# Antibody changes at the surface of a lactose/cellobiose transporter subunit

The target is PTS lactose/cellobiose transporter subunit IIA from Lactobacillales.

Target sequence: MNDEQVQTVMSIIINAGEARSKSIEAIESIIKNDKKNCEECLKQAHLSLVEAHNDQTKLICLEANESDVELNLITIHSQDHLMTSLVINDLTQEIVKLTEKVNMLETKLNSKL

Starting antibody Fv, numbered sequentially along each chain: VH: QVQLVQSGAEVKKPGASVKVSCKASGYSLLNIAYHWVRQAPGQGLEWMGEIYHNVPYTNYNEKFNTRVTMTRDTSTSTVYMELSSLRSEDTAVYYCVLEQLGGLVFTTAYWGQGTTVTVSS VL: DIQLTQSPSFLSASVGDRVTITCSASTSVAAVEWYQQKPGKAPKLLIYTTVFLRSGVPSRFSGSGSGTEFTLTISSLQPEDFATYYCHQNNPKSSTFGQGTKLEIK

None of these antibodies was made or assayed, so all structures and binding effects are predictions.

## Design 1

Heavy N31V with heavy T107N is predicted to weaken binding greatly. In the starting design, our first reference, heavy N31 hydrogen-bonds to target D90 and heavy T107 rests against target H53. Valine cannot make that bond, but the variant has no reliable placement, so neither change can be singled out.

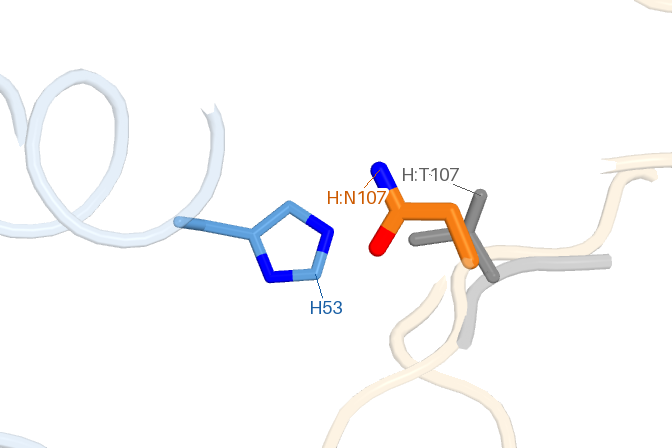
Heavy T107N beside target H53, with the old side chain gray, the new one orange and target residues blue. Each close-up shows one of several predicted models, with close polar atoms joined by dashes; the discussion ignores those that don't recur across predictions.

## Design 2

With heavy V55I and T107Y, the modelled interaction gets stronger, and this becomes the reference. Heavy I55 keeps valine's contact with target H46, while heavy Y107 has no persistent contact. Isoleucine may offer more nonpolar surface, though the contacts do not explain the gain.

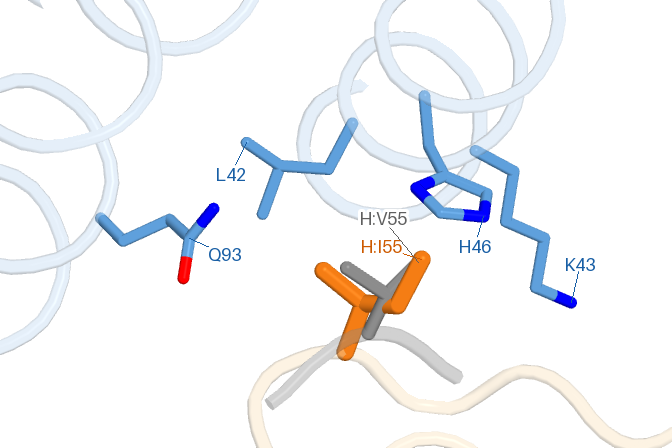
Heavy V55I among target L42, K43, H46 and Q93.

## Design 3

Heavy L104F leaves predicted binding about the same and is not kept. The leucine has no lasting contact, and the ring only grazes target H53 and M83. A new hydrogen bond from heavy N54 to target K97 may be offset by lost packing at target L47 and H53.

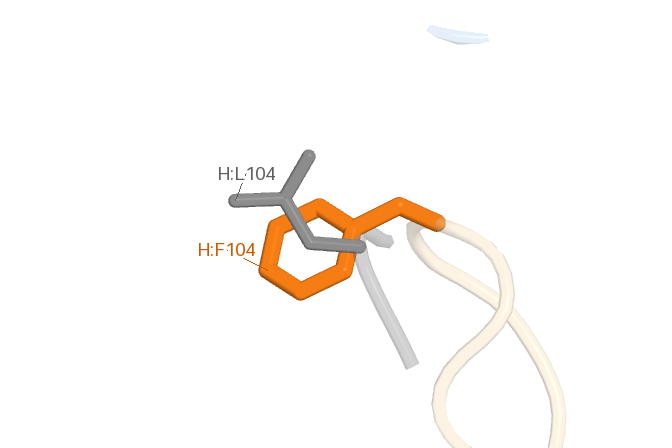
Heavy L104F, with no target residue close enough to draw.

## Design 4

Combining heavy Y52S, Y57W and G102N makes the modelled interaction much weaker. In the reference, heavy Y52 packs and hydrogen-bonds with target H46, heavy Y57 covers target K43 and L47, and heavy G102 skims target H53. The variant cannot be placed confidently, perhaps because so much of this surface is reshaped at once.

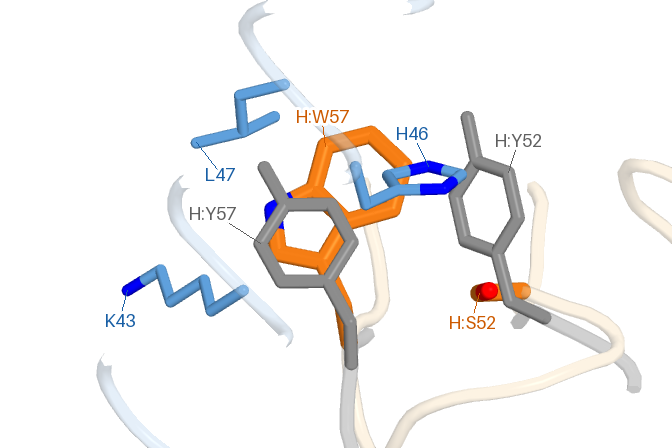
Heavy Y57W and Y52S near target K43, H46 and L47.

## Design 5

Heavy I55L plus light A30H is predicted to weaken binding sharply. Heavy I55 lies against target H46, and light A30 nestles among target N54, T57 and K58. Histidine may be too large there, but no dependable model of the complex emerges to show it.

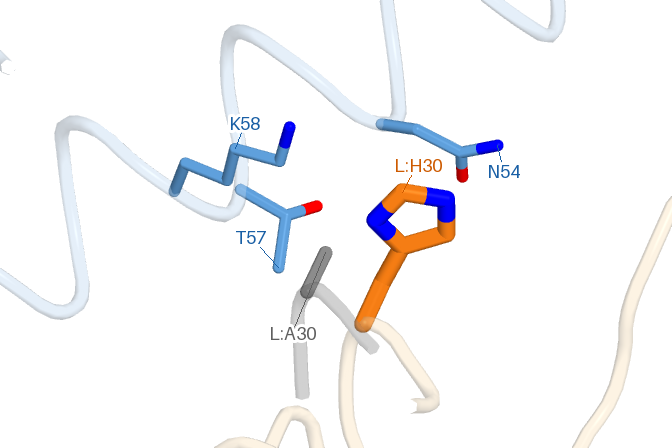
Light A30H beside target N54, T57 and K58.

## Design 6

Heavy Y52L is predicted to strengthen binding, giving a new reference. Leucine still presses against target H46 but gives up tyrosine's hydrogen bond. Heavy I55 shifts from that histidine to target L42 and Q93, while heavy Y57 loses target L47. The smaller side chain may let the loop settle better, and the bond appears dispensable.

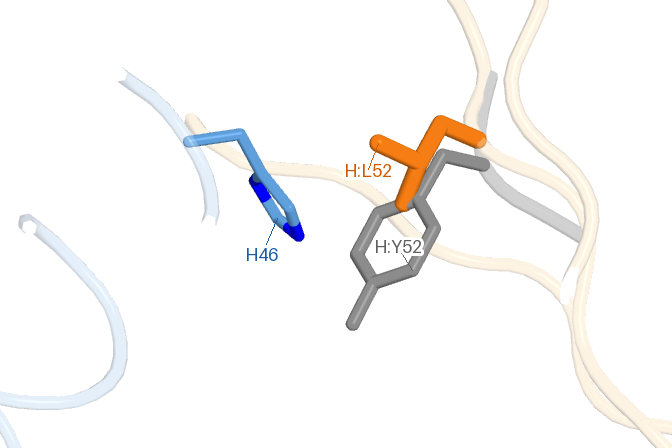
Heavy Y52L next to target H46.

## Design 7

On introducing heavy L52G, the modelled interaction gets far weaker. This position loses its contact with target H46, and although heavy I55 and Y57 move onto the histidine, they do not compensate. Glycine probably leaves a gap and loosens the loop.

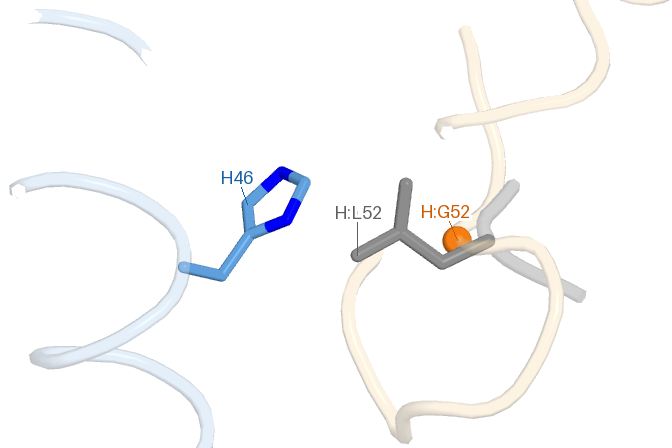
Heavy L52G next to target H46.

## Design 8

Heavy Y57F, heavy L101I and light F52N together are predicted to weaken binding severely. The original residues touch target K43, H53 and I60, respectively. Asparagine is a poor chemical match for isoleucine, but the variant's position is too uncertain to assign a cause.

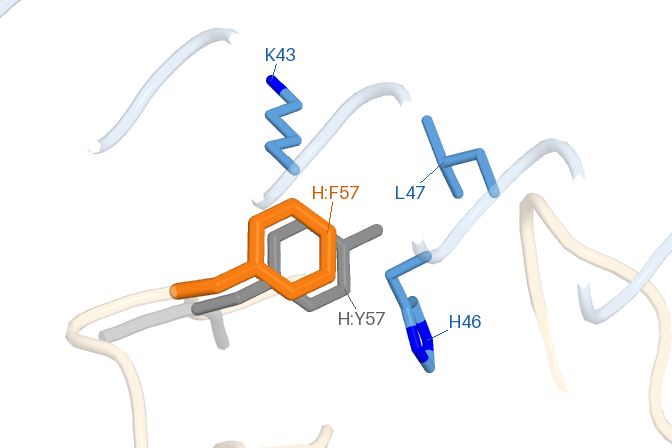
Heavy Y57F near target K43, H46 and L47.

## Design 9

With light A30S and T50I, the modelled interaction becomes much weaker. The serine loses alanine's contact with target T57, while the isoleucine turns a glancing touch on target C61 into real packing. Light V51 also leaves target A64, and the light G65 backbone loses its hydrogen bond to target N65. The added bulk may lever this edge away.

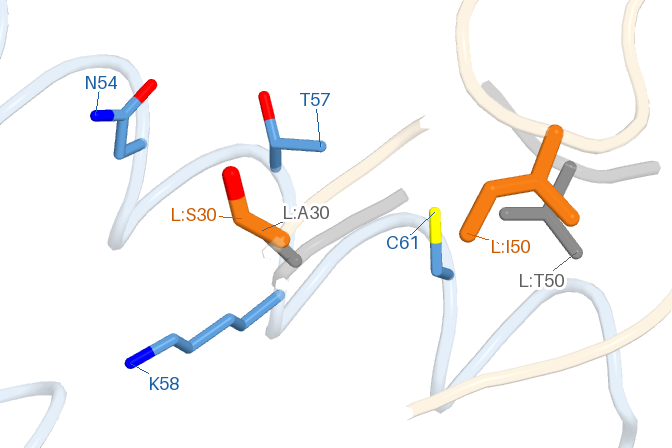
Light A30S and T50I with target N54, T57, K58 and C61.

## Design 10

Heavy L52A with light K93Y is predicted to weaken binding. Alanine still reaches target H46, and the tyrosine hydrogen-bonds to target E51, where lysine had no stable partner. Light A30, however, loses target K58. As with glycine, heavy position 52 may be underfilled, though the effects are not separable.

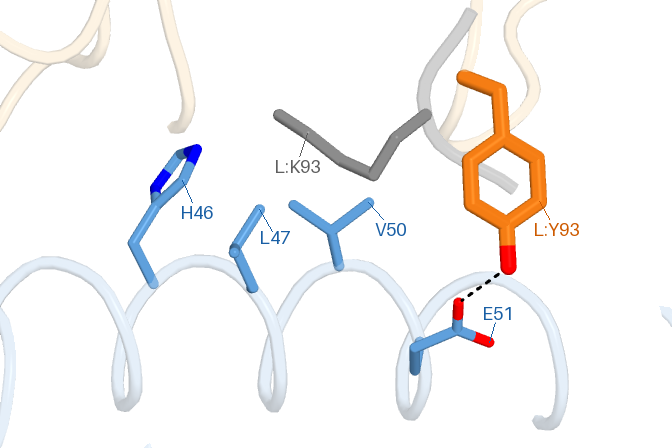
Light K93Y near target H46, L47, V50 and E51.

## Design 11

The modelled interaction gets weaker with heavy L30Y, heavy P56N and light F52G. Tyrosine keeps leucine's contact with target D90 and adds packing and a hydrogen bond at target E94. But asparagine only brushes target E39, where proline sat firmly, and glycine leaves target I60. Those losses plausibly outweigh the gain.

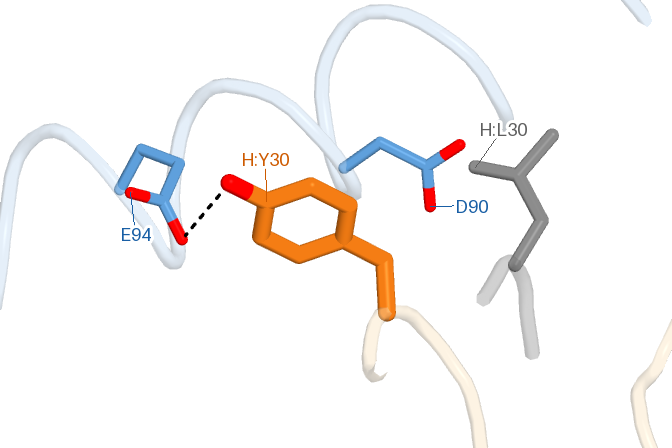
Heavy L30Y beside target D90 and E94.

## Design 12

Heavy F106R and light T50A are predicted to strengthen binding, and both enter the reference. Arginine merely grazes target H53, giving up phenylalanine's backbone hydrogen bond there and its contact with target I60. Alanine, like threonine, just skims target C61. Any benefit may be indirect: heavy N31 gains a hydrogen bond to target Q93, heavy I55 moves to target K43, and heavy Y57 regains target L47.

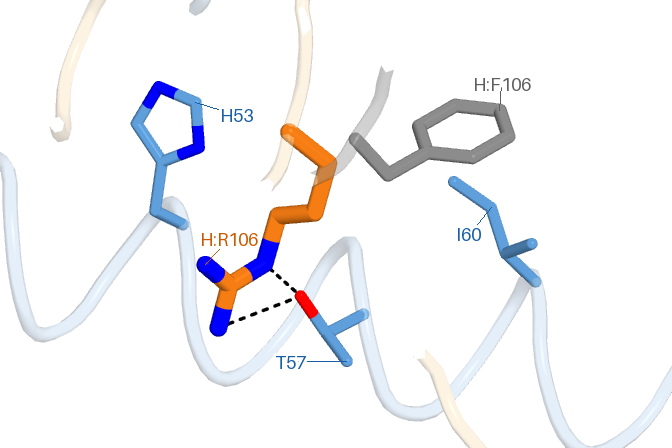
Heavy F106R near target H53, T57 and I60.

## Design 13

For heavy N31G with Y57I, the modelled interaction is far weaker. These changes remove the amide bonded to target D90 and Q93 and the ring lying across target K43 and L47. No trustworthy binding arrangement remains, and either loss could be responsible.

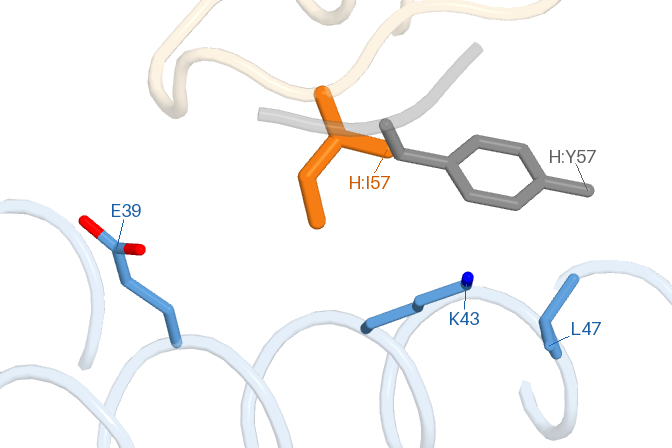
Heavy Y57I near target E39, K43 and L47.

## Design 14

Light A31I is predicted to weaken binding substantially. Alanine sits against target C61, whereas isoleucine meets target N54 and T57. Its neighbor light A30 loses target T57, and heavy I55 and Y57 lose target K43 and L47. The larger side chain seems to displace the antibody.

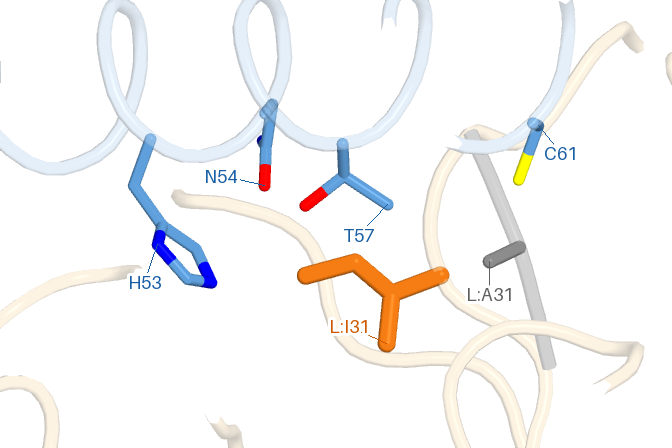
Light A31I among target H53, N54, T57 and C61.

## Design 15

Pairing heavy L30F with light A31R makes the modelled interaction much weaker. Phenylalanine keeps the contact with target D90. Arginine leaves target C61 to touch target T57 and hydrogen-bond to target N54, while heavy N31 loses its bonds to target D90 and Q93. The resemblance to light A31I suggests crowding again.

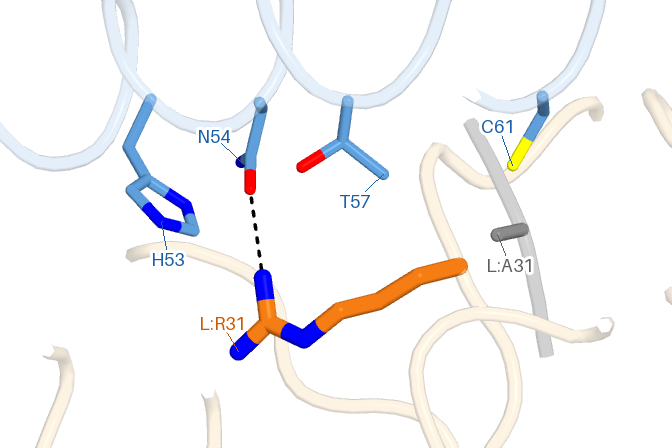
Light A31R among target H53, N54, T57 and C61.

## Design 16

Heavy L30R, P56V and L104F are predicted to strengthen binding, and all are kept. Where leucine simply touched target D90, arginine forms salt bridges with target D90 and E94, a natural match for this acidic patch. Valine preserves the contact with target E39. Phenylalanine trades leucine's faint touch on target M83 for packing against target Q56 and I60. It made little difference in design 3, so its role may depend on the surrounding changes.

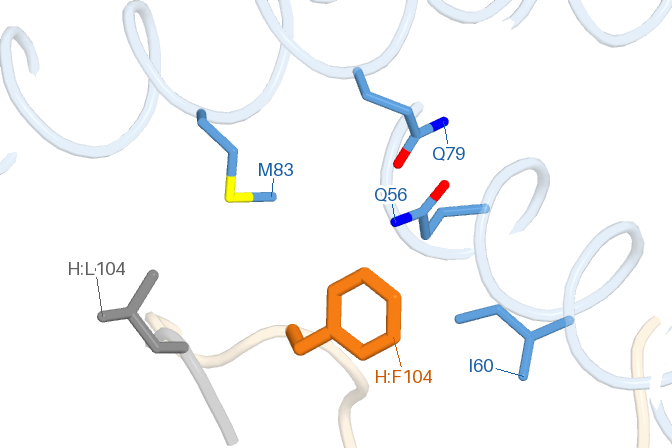
Heavy L104F with target Q56, I60, Q79 and M83.

## What the predictions favor

Design 16 is the best overall, with a confidently modelled interface and much stronger predicted binding than the start. It carries heavy L30R, Y52L, V55I, P56V, L104F, F106R and T107Y, plus light T50A.

Final sequence: VH: QVQLVQSGAEVKKPGASVKVSCKASGYSLRNIAYHWVRQAPGQGLEWMGEILHNIVYTNYNEKFNTRVTMTRDTSTSTVYMELSSLRSEDTAVYYCVLEQLGGFVRYTAYWGQGTTVTVSS VL: DIQLTQSPSFLSASVGDRVTITCSASTSVAAVEWYQQKPGKAPKLLIYTAVFLRSGVPSRFSGSGSGTEFTLTISSLQPEDFATYYCHQNNPKSSTFGQGTKLEIK

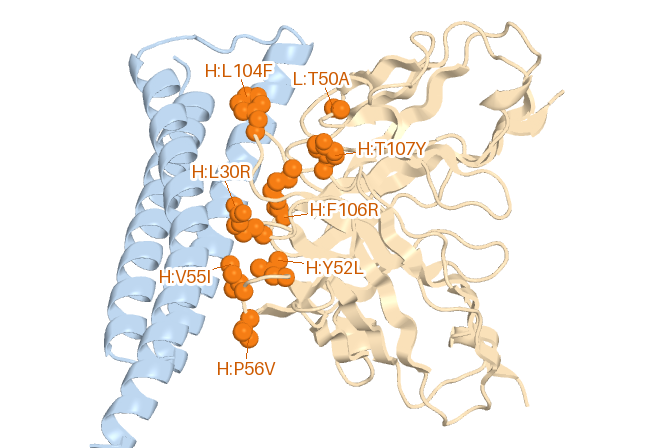
The final complex, with the target pale blue, the antibody pale orange and side chains that differ from the start as orange spheres.

At target D90, Q93, E94 and K97, the predictions favor charged and polar partners: arginine at heavy 30 and asparagines at heavy 31 and 54. Around target L42, K43, H46 and L47, they favor leucine at heavy 52, isoleucine at heavy 55 and tyrosine at heavy 57. Target I60 accommodates phenylalanines at heavy 104 and light 52, and heavy R106 lies against target V50 and H53. Along target N54 to C61, small residues appear best, with alanines at light 30, 31 and 50.

Most of these preferences come from grouped changes and remain tentative. The clearest, from single changes, are to keep leucine at heavy 52, avoid glycine there, and avoid bulk at light 31. An added hydrogen bond is not enough to improve predicted binding when contacts elsewhere are lost.